Editing a minibinder against CheW

The surface this binder covers on CheW, a chemotaxis protein from Bacillota, is made of strands, neighboring loops and parts of helices. It mixes aliphatic and aromatic side chains with polar and charged ones.

The target sequence is: MAEEQLVVFLLGKEEYGISISQVREIIQHEGATKIPNRSDYMEGIINLRGKIIPLVDLSVKFGTKKENAVERRAIIIETAGQELGIIVDAVTEVLKLNDMEIDSVPVTAASYDYVRGLGKKNGRLLVLLDVERLFDSRELVKLQEAIL

The starting design is a helical minibinder of 73 residues: HLDADSLKVLLRFPIRKARVDHETPASEWRQILDDLERAVRAAQARGPDAELQRDLDEFRRLVEEIERAAAAQ

In silico complex, binder last:
Amino acid sequence: MAEEQLVVFLLGKEEYGISISQVREIIQHEGATKIPNRSDYMEGIINLRGKIIPLVDLSVKFGTKKENAVERRAIIIETAGQELGIIVDAVTEVLKLNDMEIDSVPVTAASYDYVRGLGKKNGRLLVLLDVERLFDSRELVKLQEAIL
Amino acid sequence: HLDADSLKVLLRFPIRKARVDHETPASEWRQILDDLERAVRAAQARGPDAELQRDLDEFRRLVEEIERAAAAQ
């Protein structure tokens, strides 16, 4: 039976999961350097061991209700050859789900490309995201232009 | 087949985006709405859920407003 390991995170009260294989690392969010002419959801940039990494506020991108989380995290991912950080309200655990615990969703009914399914385990309902589809090519170009 | 709790979670995404997205064509929004209405109808037949219906009604209002704006151009 195939199993998938997910990094579970919160945006407000909503639980989300991304594959651990798509996560480079998880760091404390301690702020970002603001830059001009950035996308609404781009908080800014950070210097991570000499690399300039854009940070994206995922609550802003998804339009979720803002919570004043004290200990926010940045999850460093790679998509389309770019490293970037997604800011989330908390990272809570690594969760194993098997195929029977994941419901596929119709692409058009799920909204956009980046929702790949729903995880159901122990009464919990988690939105499973595809990191490679979180940002379209236009969004990625904008993020890259902001740091050059 | 998706249950009411799953559909309420799924509806959050198109509702949020429909309020701010001015680039997606009205025909795509109509397609998304039609798919969700079918799924909701099936779930409501198995057990009515007023919150799910309210969320679907809100999404329908948003799509209809998008369609009206597109027709006015």
């Amino acid at each position: 039976m195939a199993e998938e390991q997910l990094v579970v995170f919160l945006l407000g009260k909503e639980e989300y999961g991304i594959s651990i294989s798509q996560v480079r690392e998880i760091i404390q969010h301690e702020g970002a350097t603001k830059i001009p002419n950035r996308s609404d959801y781009m908080e800014g940039i950070i210097n991570l061991r000499g690399k300039i990494i854009p940070l994206v506020d995922l609550s802003v991108k998804f339009g979720t209700k803002k919570e004043n989380a004290v200990e926010r995290r940045a999850i460093i991912i790679e998509t389309a050859g770019q490293e970037l950080g997604i800011i989330v309200d908390a990272v809570t655990e690594v969760l194993k789900l098997n195929d029977m615990e994941i419901d596929s969703v119709p692409v058009t009914a799920a909204s956009y490309d980046y929702v790949r399914g729903l995880g159901k385990k122990n009464g919990r309902l988690l939105v499973l995201l595809d990191v490679e589809r979180l940002f379209d090519s236009r969004e990625l170009v904008k993020l890259q232009e902001a740091i050059l | 087949h998706l249950d009411a709790d799953s559909l309420k979670v799924l509806l959050r995404f198109p509702i949020r985006k429909a309020r701010v997205d001015h680039e997606t064509p009205a025909s795509e929004w109509r397609q998304i709405l039609d798919d969700l209405e079918r799924a909701v109808r099936a779930a409501q037949a198995r057990g009515p859920d007023a919150e799910l219906q309210r969320d679907l009604d809100e999404f329908r209002r948003l799509v209809e407003e998008i369609e009206r704006a597109a027709a006015a151009q």

Every structure here is a prediction, and every statement about binding is inferred from those predictions, with nothing measured.

At the start, the binder's first helix lays Val9, Leu10, Phe13 and Pro14 against CheW, while its second helix meets the target's Thr108 and Ala109. Salt bridges reach the target's Glu14, Lys120 and Arg138. Each round edits the working design, meaning the best so far, and is compared with it. Edits carry forward only when they improve on it.

What happens with L10F in the first helix and L36A in the second? The pair is computed to be unfavorable. The binder's Phe10 keeps leucine's contacts with the target's Val105 and Leu118 and adds Pro106 and Val115, while the short Ala36 loses hold of the target's Ala109. Removing nonpolar bulk at position 36 may cost more than the ring adds.

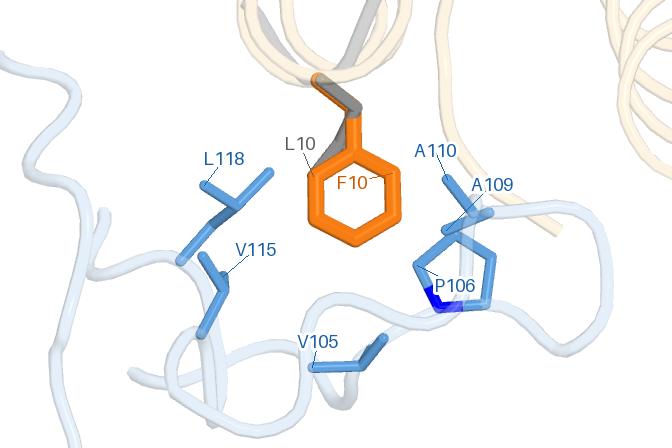
L10F near the target's Val105, Pro106, Val115 and Leu118, with the old side chain gray, the new one orange and target residues blue. Throughout, dashed lines are the polar contacts of just the one model drawn; the description keeps to bonds found in a majority of the models.

What if L10F comes with K17I, farther along the first helix? This is predicted to be tolerated, with no gain to carry forward. The binder's Phe10 now adds the target's Pro106 and Val107, and Ile17 touches the target's Phe62 as well as Tyr112, but the salt bridge to Arg138 disappears. That makes L36A the likelier problem in the previous round.

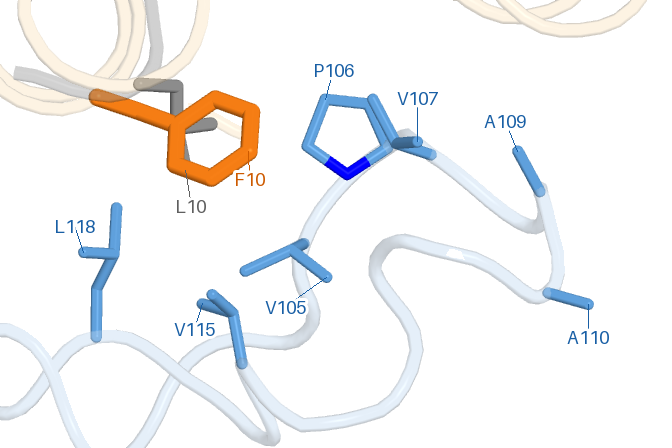
L10F beside the target's Val105, Pro106, Val107 and Leu118.

How does the first helix take R12H and F13Q? The edits are predicted to be damaging. The binder's Arg12 had formed a salt bridge with the target's Glu14, and Phe13 had nestled among the target's Tyr16, Tyr114, Val115 and Val127. The variant cannot be placed reliably, so the loss of charge and the loss of nonpolar packing are both only possible causes.

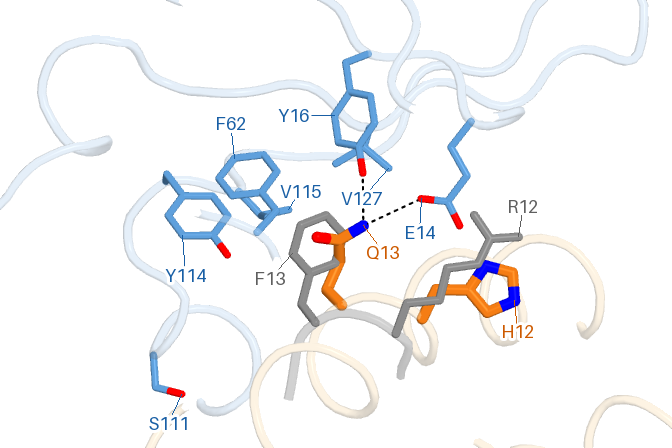
F13Q and R12H with the target's Glu14, Tyr16, Tyr114, Val115 and Val127.

And L10A with F13L, in the same helix? These are computed to be strongly unfavorable, and no dependable bound arrangement emerges. Both side chains remain nonpolar, but alanine has little reach toward the target's Val105 and Leu118, and leucine lacks the ring that lay by its Tyr16 and Tyr114. Size and shape probably matter alongside greasiness.

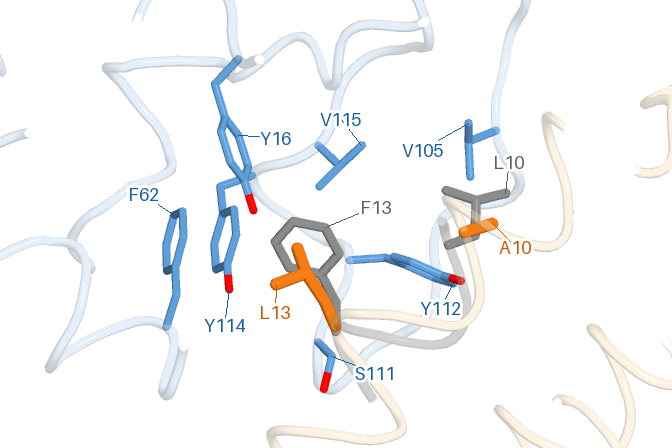
F13L and L10A near the target's Tyr16, Val105, Tyr114 and Val115.

What comes of D3Y in the opening loop and L36D in the second helix? The combination is predicted to be severely damaging. It removes the binder's acid that paired with the target's Lys120, and puts a charge where leucine met the target's Ala109. Either could hurt, and the variant's position is too uncertain to tell which.

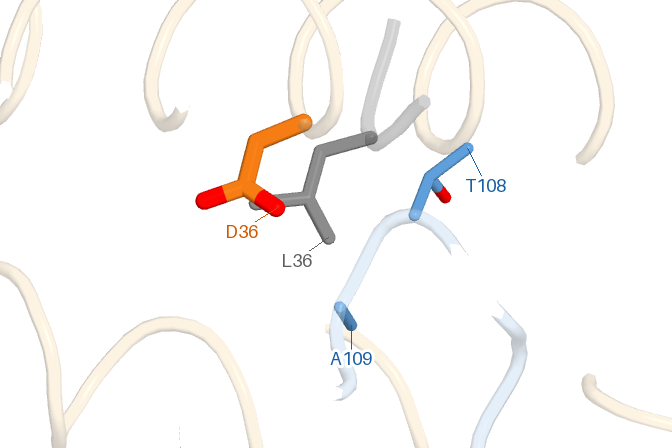
L36D beside the target's Thr108 and Ala109.

How do L10H and P14T fare, a turn apart on the first helix? They are computed to be unfavorable. The binder's Leu10 had rested on the target's Val105 and Leu118, and Pro14 on the target's Ser111. Both replacements are more polar and may be harder to bury, though their contacts cannot be read with confidence.

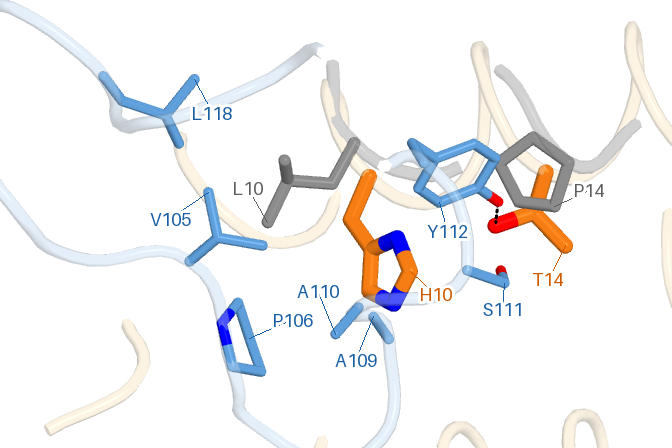
L10H and P14T with the target's Val105, Ser111, Tyr112 and Leu118.

What about L10Q together with F13D? This round is predicted to be highly damaging and yields no trustworthy complex. An amide and an acid replace the binder's hydrocarbon side chains facing the target's Val105, Leu118, Tyr114 and Val115. Such groups are costly to pull out of water, and this largely nonpolar patch probably offers little in return.

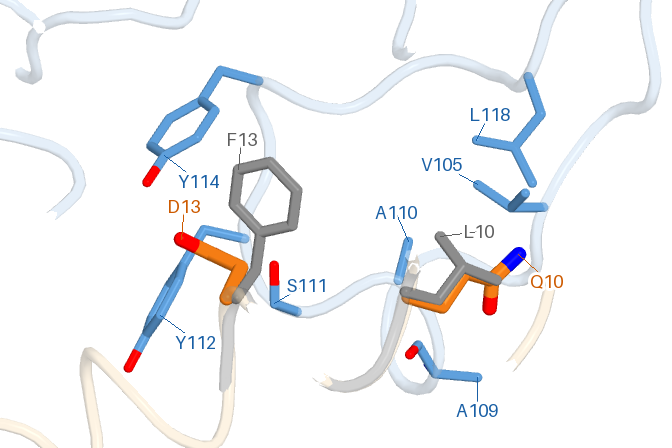
F13D and L10Q, laid onto the earlier design's pose, near the target's Val105, Tyr114 and Leu118.

Where do R16Q in the first helix and L36N in the second lead? The result is computed to be unfavorable. The binder's Gln16 gives up arginine's salt bridge to the target's Glu14 and its contact with Thr64, settling against Phe62 and Gly63. The binder's Asn36 trades nonpolar contact for hydrogen bonds to the target's backbone at Thr108 and Ala109. The new interactions apparently fail to repay what is lost.

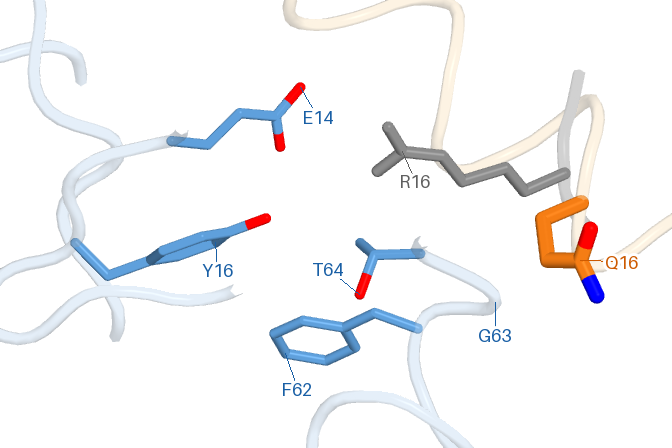
R16Q among the target's Glu14, Phe62, Gly63 and Thr64.

What do L10P and L36I do, one in each helix? They are predicted to be very damaging, leaving the binder's placement unresolved. Isoleucine resembles the leucine it replaces, whereas proline lacks the backbone hydrogen that a helix needs. Distortion of the first helix where it meets the target's Val105 and Leu118 is a plausible cause.

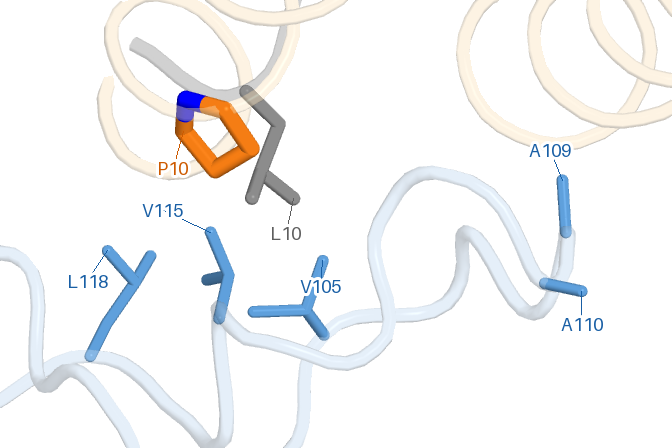
L10P near the target's Val105, Val115 and Leu118.

Suppose L36I comes with D21L, in the loop between those helices? This pair is computed to be neutral, so the working design stays. Binder position 21 has no lasting target contact before or after, and Ile36 loses the one with the target's Ala109. That contact therefore looks dispensable, and nonpolar bulk at position 36 may matter for another reason, such as supporting the binder's fold.

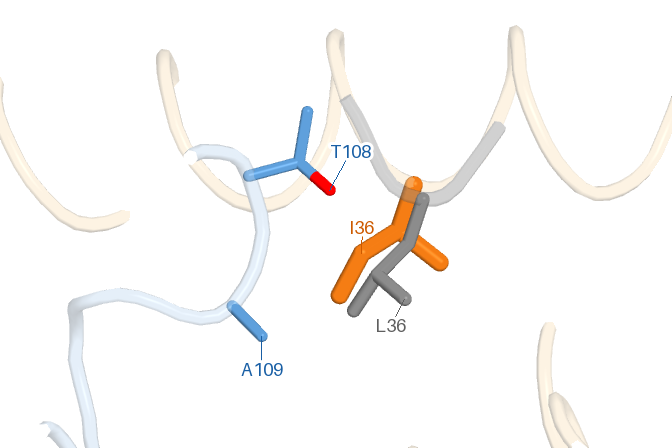
L36I beside the target's Thr108 and Ala109.

How does the first helix respond to F13M and K17R? The edits are predicted to be tolerated, though they are not kept. The binder's Met13 retains the ring's partners and also reaches the target's Phe62 and Tyr112, suggesting that a long, flexible nonpolar chain can fill this site. Arg17 only grazes the target's Lys61, Phe62, Ser111 and Tyr114, and the salt bridge to its Arg138 is lost.

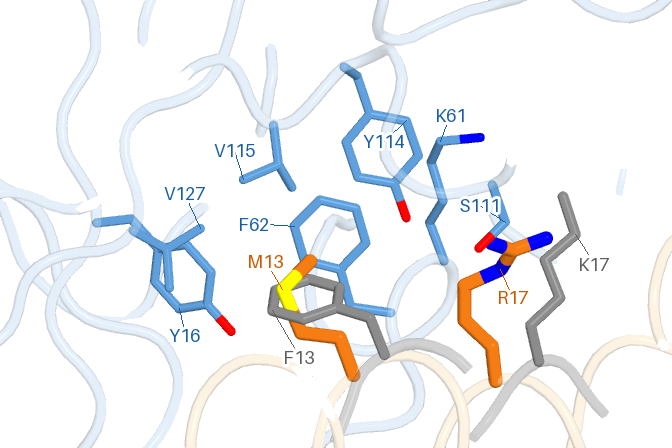
F13M and K17R with the target's Tyr16, Lys61, Phe62, Tyr114 and Val127.

What follows from H1N at the binder's tip and K17A in the first helix? The pair is predicted to be advantageous and enters the working design. Neither new residue holds a steady target contact, and lysine's contact with the target's Tyr112 goes. However, the binder's Pro14 now meets Tyr112, while its Leu2 and Ile32 gain the target's Asp103 and Ala109, respectively. A smaller residue 17 may let its neighbors settle, but the edits are not tested separately.

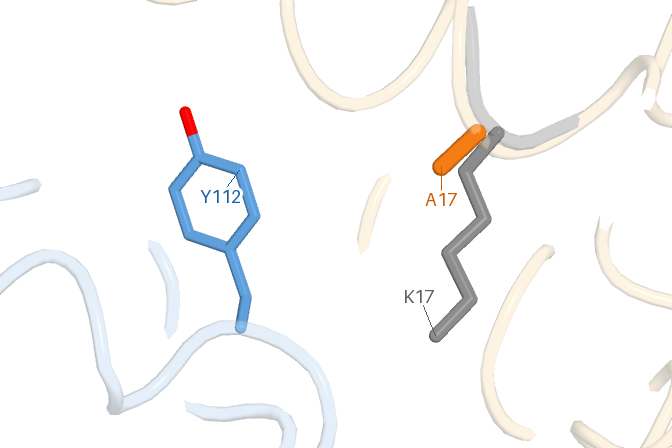
K17A beside the target's Tyr112.

What is the effect of R16E in the first helix with D35Q in the second? It is computed to be favorable, and both edits carry forward. The binder's Glu16 loses arginine's salt bridge to the target's Glu14 and just brushes Phe62 and Gly63. Gln35 touches the target's Val107, as aspartate did, and the binder's Arg12 gains a hydrogen bond to the target's Tyr16. These contacts do not clearly explain the improvement.

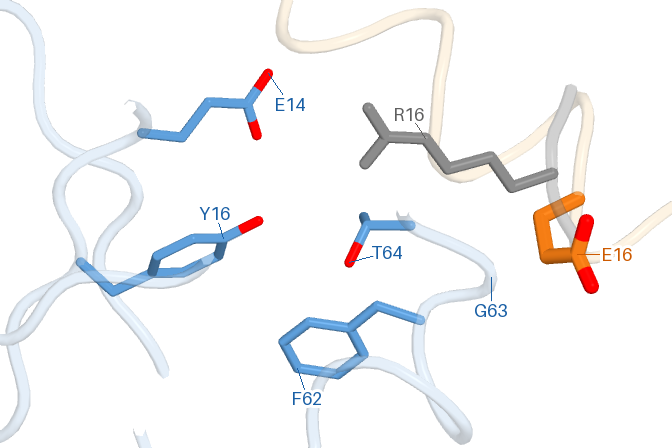
R16E near the target's Glu14, Tyr16, Phe62 and Gly63.

How do L2N in the opening loop and P14R in the first helix turn out? They are predicted to be severely damaging, with no credible docked structure. The binder's Leu2 had leaned on the target's Asp103 and Pro106, and Pro14 on the target's Tyr112. An amide and a long charged chain may be poor substitutes for that packing.

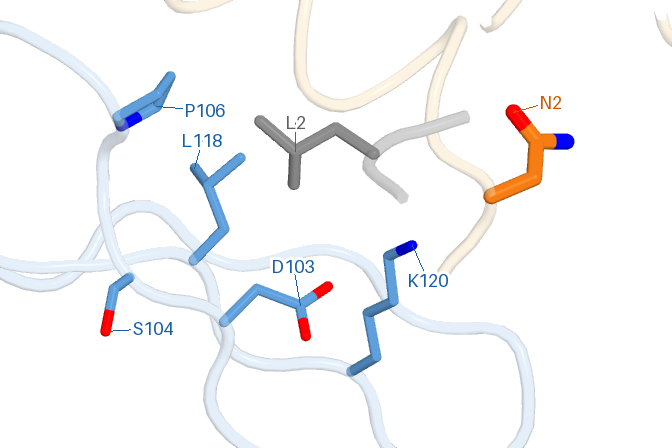
L2N, laid onto the earlier design's pose, near the target's Asp103, Pro106 and Leu118.

What about P14F with Q35D, which restores the second helix's original aspartate? This is computed to be strongly favorable and becomes the working design. The binder's Phe14 keeps the target's Tyr112 and extends to Val107. Where Gln35 touched only Val107, Asp35 also meets the target's Pro106 and hydrogen bonds to the backbone and side chain of Thr108.

Elsewhere, the binder's Leu2, Phe13 and Glu16 gain the target's Leu118, Tyr16 and Thr64, respectively, while hydrogen bonds from the binder's Arg12 and Asp21 lapse and Phe13 leaves the target's Val127. The ring and the acid plausibly grip the same target loop together, and replacing proline may steady the helix, but neither edit can take sole credit.

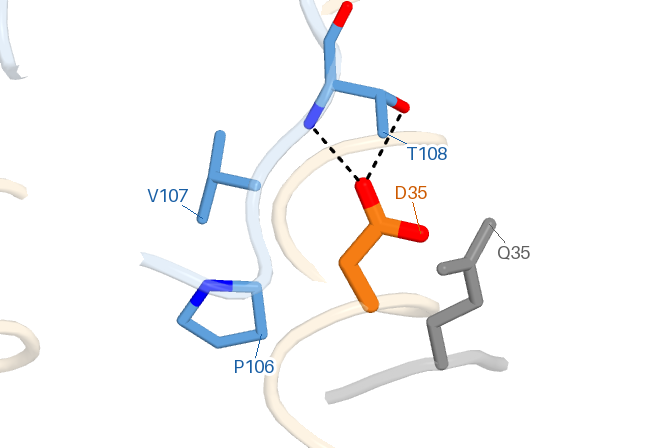
Q35D with the target's Pro106, Val107 and Thr108.

What happens with E16R and A17L, neighbors in the first helix? They are predicted to be tolerated, leaving the working design as it is. The binder's Arg16 keeps the target's Gly63 and Thr64 and touches Glu14 without a salt bridge. Leu17 lies against the target's Phe62 and Tyr112 but loses alanine's backbone hydrogen bond to Phe62. The binder's Thr24 gains Tyr112 as its Phe13 leaves the target's Tyr112 and Tyr114, so gains and losses may cancel.

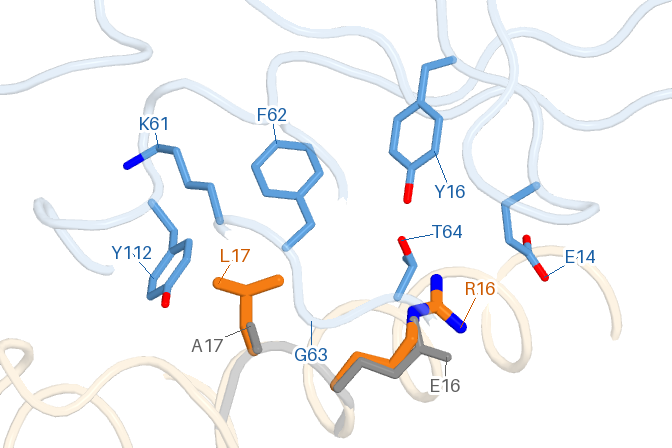
E16R and A17L among the target's Glu14, Phe62, Gly63, Thr64 and Tyr112.

And if E16R is paired with D35S? The outcome is computed to be neutral, and neither edit is kept. The binder's Arg16 meets the target's Gly63 and Thr64, just as glutamate does. Ser35 replaces aspartate's contacts with a hydrogen bond to the backbone of the target's Pro106, which suggests that the bonds to Thr108 are not essential.

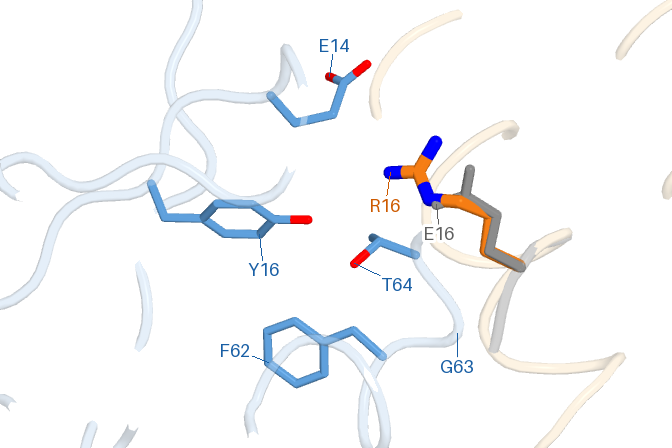
E16R beside the target's Glu14, Gly63 and Thr64.

What do F14K in the first helix and E23K in the following loop bring? They are predicted to be highly damaging, and the binding arrangement becomes uncertain. The binder loses the ring that lay against the target's Val107 and Tyr112, and its acid facing the target's Arg138 turns positive. Lost packing and charge repulsion could both contribute.

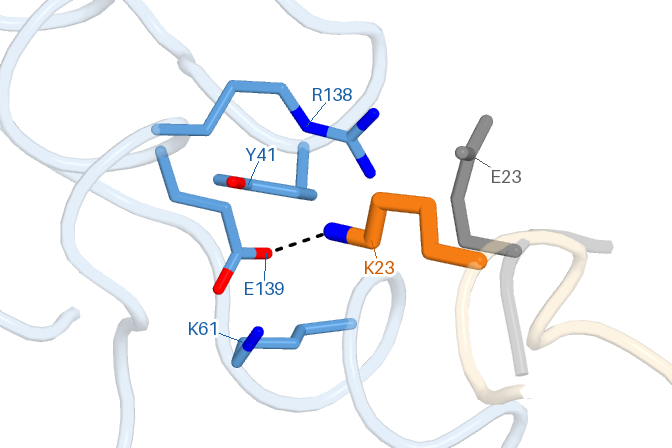
E23K near the target's Tyr41, Lys61, Arg138 and Glu139.

The best design overall carries H1N, P14F, R16E and K17A, with position 35 back at aspartate. It is computed to be far more favorable than the start, and its interface is predicted with confidence.

Its sequence is: NLDADSLKVLLRFFIEAARVDHETPASEWRQILDDLERAVRAAQARGPDAELQRDLDEFRRLVEEIERAAAAQ

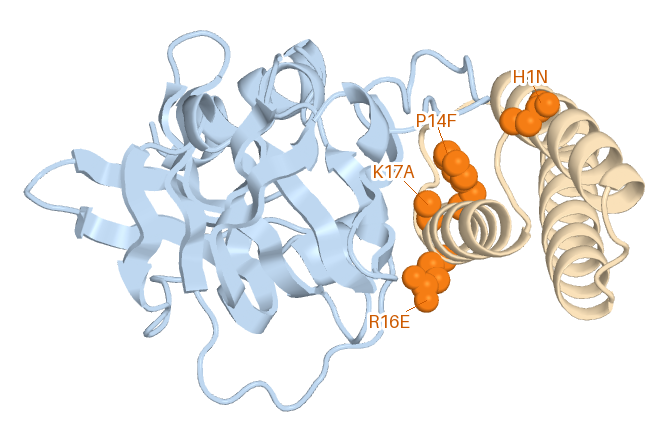
The whole final complex, with the target pale blue, the binder pale orange and side chains that differ from the start as orange spheres.

Against CheW, the predictions favor a helix with substantial nonpolar side chains at binder positions 10, 13 and 14. Position 10 takes leucine or phenylalanine against the target's Val105, Pro106 and Leu118. Position 13 takes phenylalanine or methionine among the target's Tyr16, Phe62, Tyr112, Tyr114 and Val115. Position 14 is phenylalanine in the best design, spanning the target's Val107 and Tyr112.

The second helix covers the target loop around Val107, with Ile32, a bulky aliphatic residue at 36 and a small hydrogen-bonding residue, aspartate or serine, at 35. Binder positions 16 and 17 are more permissive, with glutamate and alanine in the best design. That design also keeps Leu2 against the target, and pairs its Asp3 and Glu23 with the target's Lys120 and Arg138, although the latter bridge can lapse without a predicted net cost.

Because the edits come in pairs, the warnings are inferences. The predictions argue against polar or charged side chains at binder positions 10, 13, 14 and 36, against shrinking 10 or 36 to alanine, and against proline at 10. They favor filling the nonpolar patch first and arranging polar contacts around it.